Interviewer: The target is a virginiamycin B lyase family protein from Streptomyces, possibly a single domain of it: MHRLAADSQPIYLARGPRCAMFFTELTGNRIGRIDADGRLREYDIPTPDSRPIAVAAGRRGHMWFTEEAGAAYAELDPDNGRITEHRTDVPGAKLAGLAFDCFGNLWVQYNQPGLIDRVSPDLTTSRYTLPTTAPVGHRIISGPDGSMWFSELAADNVGSITTGCPPPPRRLEPAV

The starting design is an 80-residue minibinder: MSSNAKITKHPDYYLGEYEGQVFNPPTEVLLEVFEPDMEIESAKLYYDEENNILVLELDVTRPDGTKKTFRAYEIIPKPQ

Where do they meet?

Designer: The binder's sixth strand pairs with the target's backbone at D156, V158 and S160. Its third strand lies against target W149, and its first helix reaches target H138, R139 and I141. All structures and outcomes here are predictions rather than measurements, and real binding may differ.

Interviewer: Each candidate faces the incumbent, the best design so far. Take E32P+R71K. The binder's helical E32 hydrogen-bonds to target H138 and S151, while R71, on strand six, pairs with target D156 and V158. Is this an improvement?

Designer: No, it's a predicted step backward, with no reliable placement on the target. Proline removes the carboxylate and may distort the helix, but its effect can't be separated from that of R71K.

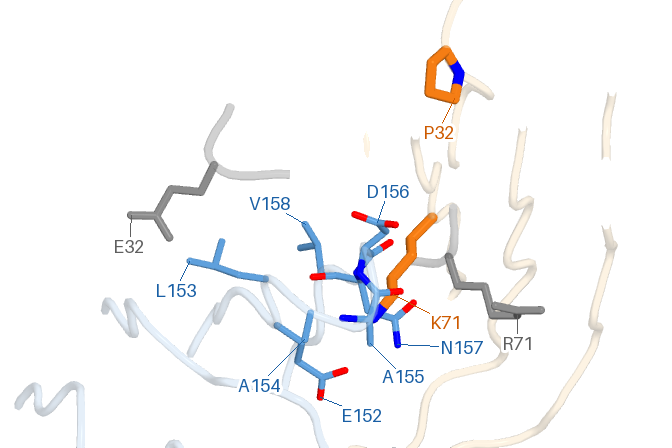
E32P+R71K is overlaid on the earlier pose near target L153, D156 and V158, with old side chains gray, new ones orange and target residues blue. In every panel, a dashed line is a polar contact in that particular model; some don't hold up in repeat predictions, and the text doesn't count them.

Interviewer: In V29E+F34M, the binder's helical V29 starts out against target I141, W149, F150, S151 and V158, and loop residue F34 has no consistent contact. Briefly, what happens to binding?

Designer: The pair is predicted to impair it, leaving the bound arrangement uncertain. Putting a charge into a largely hydrophobic patch is a plausible cause, though F34M may contribute.

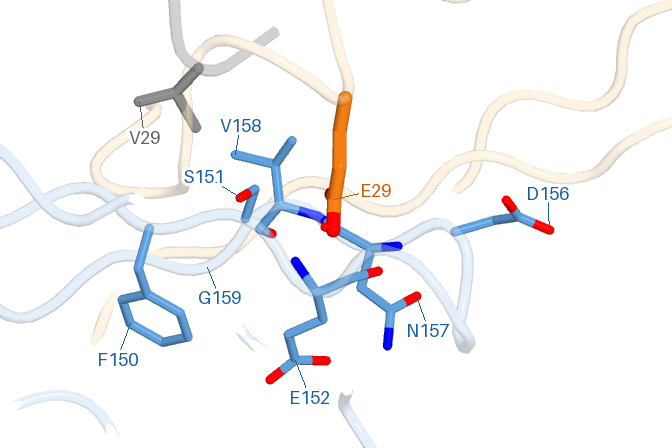
V29E is overlaid on the earlier pose beside target F150, S151 and V158.

Interviewer: Binder Y73, on strand six, lies against target P131 and F150 and hydrogen-bonds to target E152. Binder P77, in a loop, touches target Y128. Would Y73L+P77N be worth keeping?

Designer: No, predicted binding declines, and no dependable pose emerges. Leucine lacks tyrosine's ring and hydroxyl, which may matter, although neither substitution is isolated.

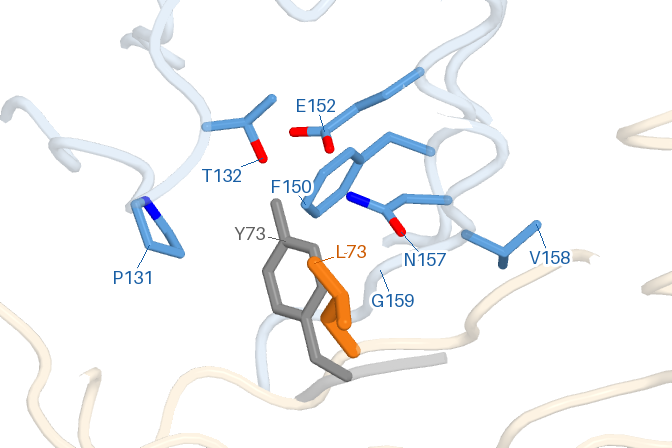
Y73L is shown with target P131, F150 and E152.

Interviewer: F23H+P26D changes the binder's third strand. Both original residues touch target W149, and P26 also meets target I141 and P144. Is it expected to enhance or reduce affinity?

Designer: To reduce it, so the starting design remains the incumbent. The new contacts are uncertain, but more polar side chains probably suit this hydrophobic surface poorly.

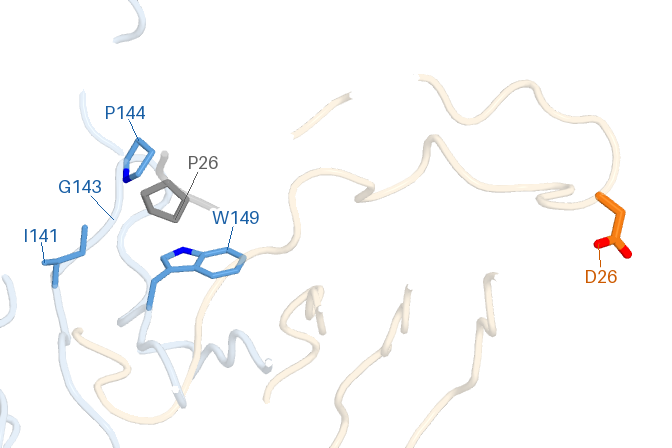
P26D is overlaid on the earlier pose near target I141, P144 and W149.

Interviewer: Consider N24I+P77S. Binder N24, on strand three, only grazes target W149, while P77 rests on target Y128. Is this candidate tighter or looser?

Designer: Much tighter in the prediction, and it becomes the incumbent. I24 packs against target P144 and makes a backbone hydrogen bond to target W149, while S77 just brushes target Y128. Binder Y13 and P79 gain contacts with target P144 and S126 respectively, and binder F70 shifts from target D156 to V158. Isoleucine's hydrophobicity and preference for strands may help, but the gain belongs to the pair.

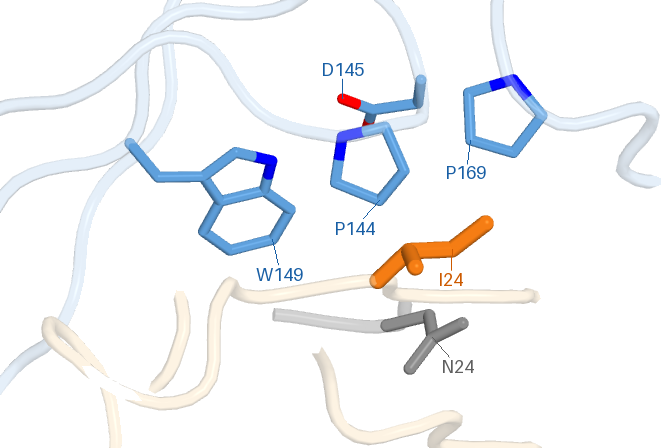
N24I is shown with target P144, D145 and W149.

Interviewer: In this incumbent, binder E32 hydrogen-bonds to target H138 and S151, touches target L153 and forms a salt bridge with target R139. Which way does E32A shift affinity?

Designer: Sharply downward, by prediction, with no trustworthy pose. Alanine can supply neither those side-chain hydrogen bonds nor the charge, which suggests that the glutamate anchors the helix.

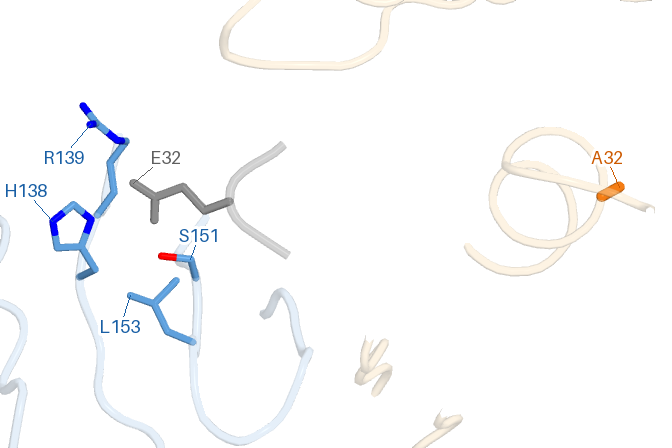
E32A is overlaid on the earlier pose among target H138, R139, S151 and L153.

Interviewer: E32A+K44R replaces that same glutamate along with binder K44, which sits on strand four without a regular target partner. Does it improve on the incumbent?

Designer: No, it's a large predicted step backward, and the binder again lacks a clear position. E32A alone is enough for such a loss, and K44R offers no evident rescue.

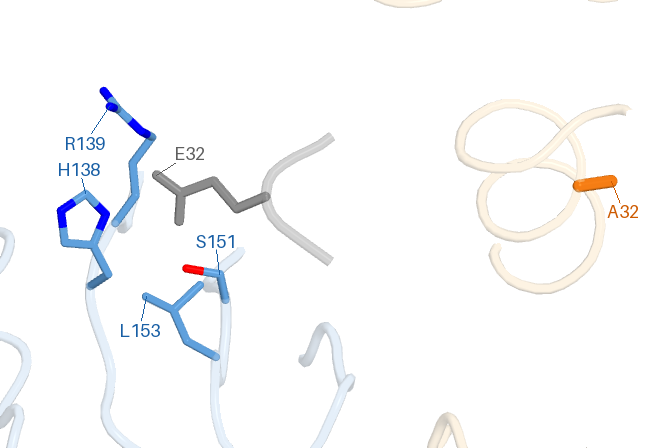
E32A from this candidate is overlaid on the earlier pose near target H138, R139 and S151.

Interviewer: Binder P25, on strand three, rests against target W149. In brief, P25K and binding?

Designer: It is predicted to impair it severely, and the complex can't be placed reliably. A long, charged side chain is probably a poor match for the nonpolar surface around that tryptophan.

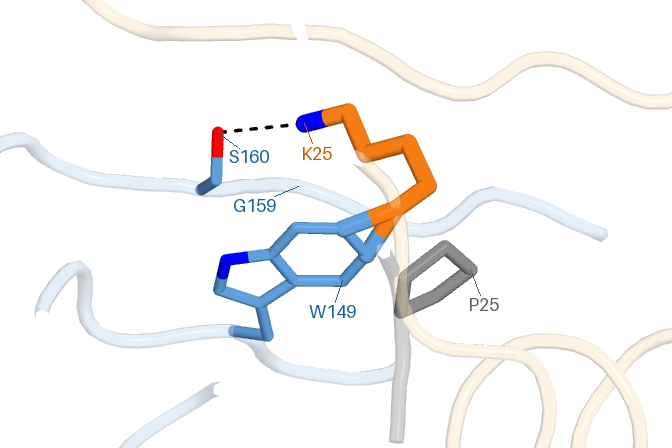
P25K is shown with target W149, G159 and S160.

Interviewer: On the binder's sixth strand, R71 pairs with the backbone of target D156 and V158, while I75 pairs with target S160 and touches target I161. Is R71F+I75V worth adopting?

Designer: No, modelled binding declines steeply, with no convincing pose. Both new residues could in principle make the same backbone bonds, so the contacts don't explain a loss this large.

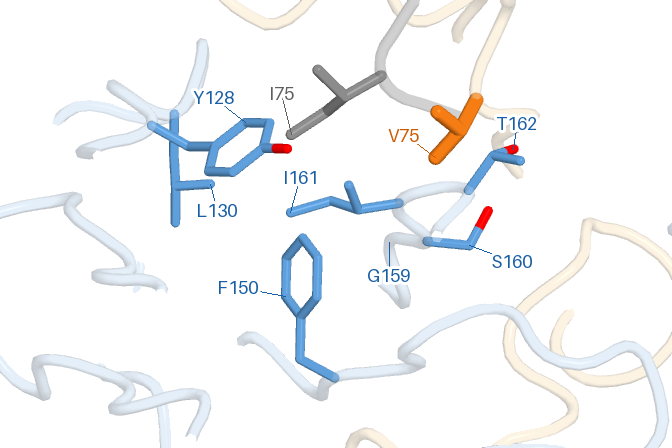
I75V is overlaid on the earlier pose near target Y128, S160 and I161.

Interviewer: P25V returns to the binder proline lying against target W149. Should it enhance or reduce affinity?

Designer: It's expected to enhance it, and it joins N24I+P77S in the incumbent. V25 keeps the contact with target W149 and also reaches target V158. Valine is compact and nonpolar, unlike lysine, and suits a strand better than proline, which could explain both results here.

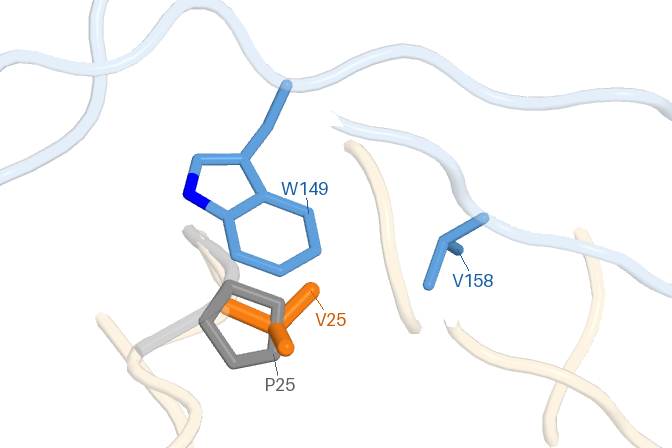
P25V is shown with target W149 and V158.

Interviewer: Binder I53, on strand five, touches target P131. Is I53V tighter or looser than the incumbent?

Designer: Neither; predicted affinity is about the same, so I53 stays. Valine still meets target P131, and binder P79 gains a contact with target R127. Isoleucine's extra carbon seems to matter little.

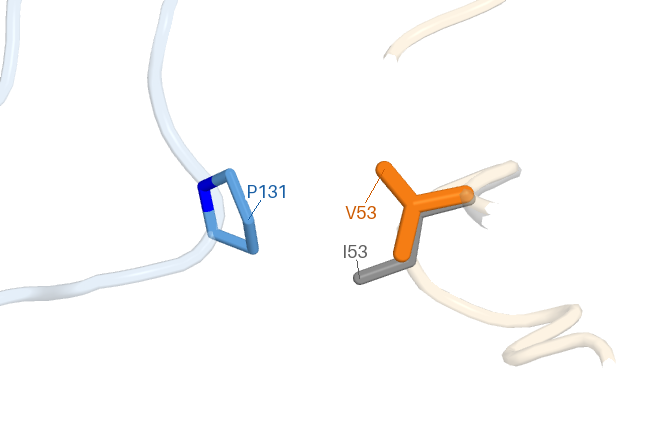
I53V is shown with target P131.

Interviewer: K68R+I75E alters the binder's sixth strand, where K68 forms a salt bridge with target D156 and I75 meets target S160 and I161. Which direction does affinity take?

Designer: Downward; the predicted drop is large. R68 scarcely reaches target D156, and the salt bridge is gone. E75 keeps the backbone pairing but sets a charge against the target's hydrophobic I161, and binder Y73 loses contact with target N157. Either substitution could be responsible.

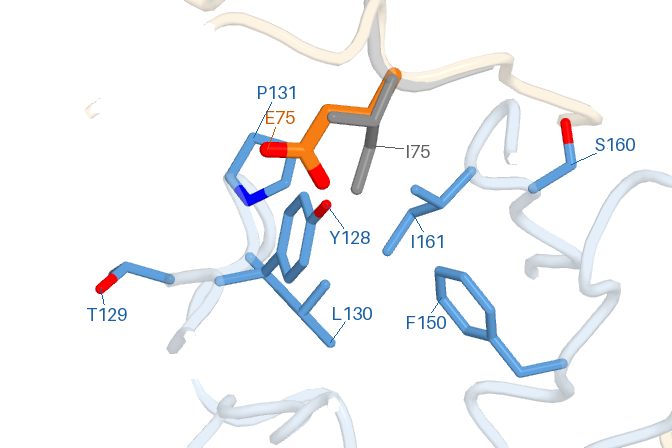
I75E is shown with target Y128, L130, S160 and I161.

Interviewer: Now take E32A with V25 in place. The binder's glutamate still bonds to target H138, S151 and R139. Is it an improvement in this setting?

Designer: No, it's again a major predicted setback, without a settled pose. The gain at binder position 25 apparently can't make up for that polar network.

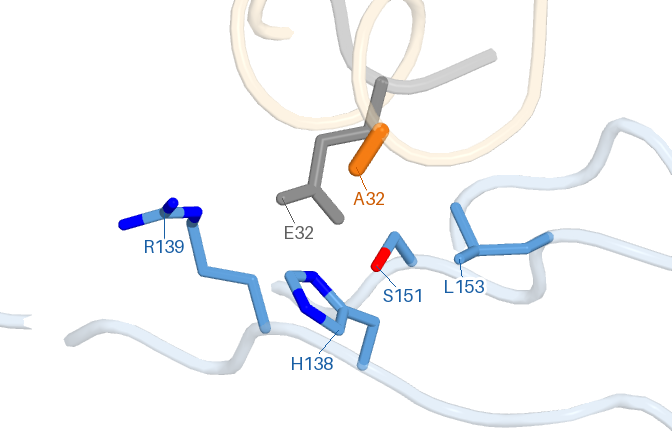
E32A is overlaid on the earlier pose beside target H138, R139, S151 and L153.

Interviewer: Binder T69, on strand six, only skims target D156, and binder I76, in a loop, has no persistent contact. Briefly, what does T69I+I76L do to binding?

Designer: It improves predicted binding, and both substitutions enter the incumbent. Neither new side chain gains a contact. Elsewhere, binder T8 meets target A175, and binder H10 and Y13 hydrogen-bond to the backbone of target E173, while binder E28 loses its salt bridge with target R139. The benefit may be indirect; the local contacts don't explain it.

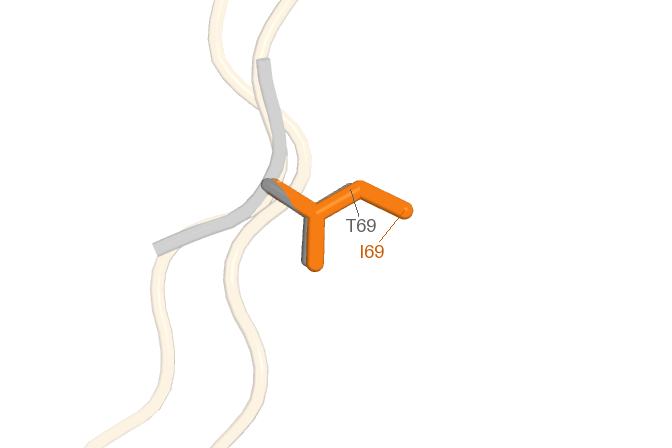
T69I is shown with no target residue near enough to draw.

Interviewer: Binder I53 lies against target P131, and I69 grazes target D156. Would I53V+I69R be worth keeping?

Designer: Not especially; computed binding barely changes, and the incumbent stands. Both contacts persist much as before. Binder E28 gains packing against target R139 and I141, while binder T8 and H10 lose some near the target's C-terminus. Position 69 may tolerate arginine because it contributes so little direct contact.

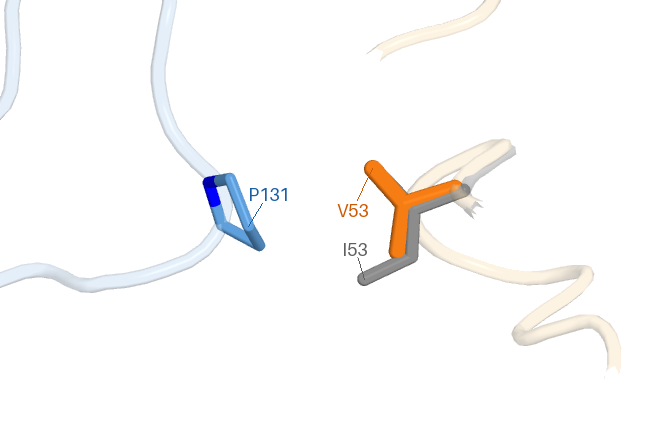
I53V from this candidate is shown beside target P131.

Interviewer: In F70Y+S77D, binder F70 on strand six starts against target V158, and the loop's S77 lightly touches target Y128. Is the pair affinity-enhancing or affinity-reducing?

Designer: It's expected to be reducing. Y70 meets target D156 instead, and D77 still hardly reaches target Y128. Binder V33 gains contacts, but binder T8 loses target A175, and the hydrogen bonds to target E173 disappear. The added polarity may shift how the binder sits, though neither substitution can be singled out.

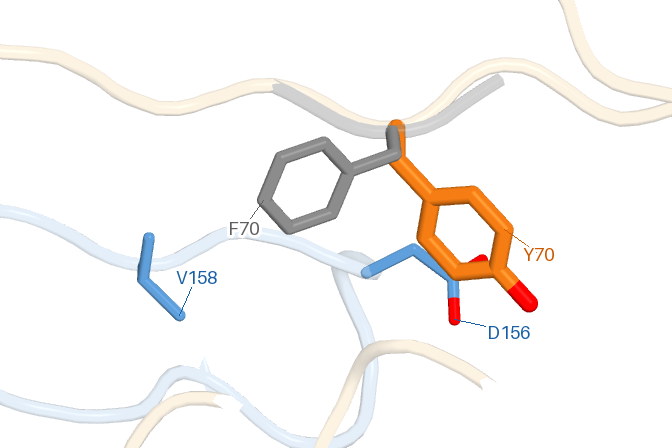
F70Y is shown with target D156 and V158.

Interviewer: Which design comes out best overall?

Designer: The one carrying N24I+P25V+T69I+I76L+P77S. It is predicted to bind far better than the start, with a confidently modelled interface: MSSNAKITKHPDYYLGEYEGQVFIVPTEVLLEVFEPDMEIESAKLYYDEENNILVLELDVTRPDGTKKIFRAYEILSKPQ

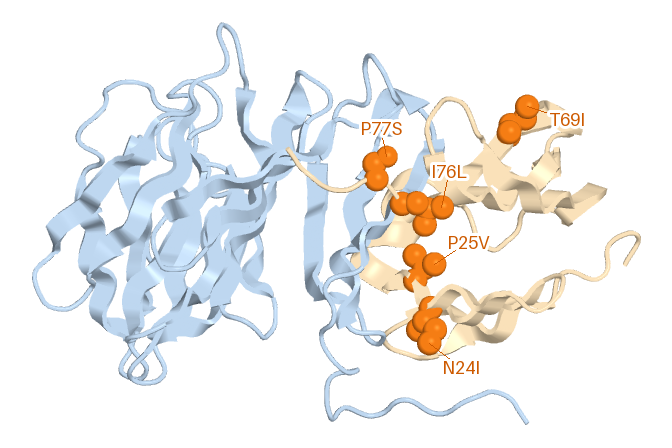
The final complex shows the target in pale blue and the binder in pale orange, with side chains that differ from the start as orange spheres.

Interviewer: What does this target want from a binder?

Designer: The predictions favor a hydrophobic face against target I141, P144 and W149, supplied by binder F23, I24, V25, P26 and V29. Beside it, they favor glutamate at binder position 32 to engage target H138, R139 and S151. Single substitutions support V25 and E32 directly, while the other preferences rest on paired changes and contacts.

Along the binder's sixth strand, they favor backbone pairing through positions 71, 73 and 75, with lysine at 68 for target D156, phenylalanine at 70 for target V158, tyrosine at 73 for target F150 and E152, and isoleucine at 75 for target I161. Binder position 53 accepts isoleucine or valine, and 69 appears tolerant. They disfavor trimming E32 to alanine or putting lysine at 25 and, less certainly, adding acidic side chains at 26, 29 or 75, where the binder meets hydrophobic parts of the target.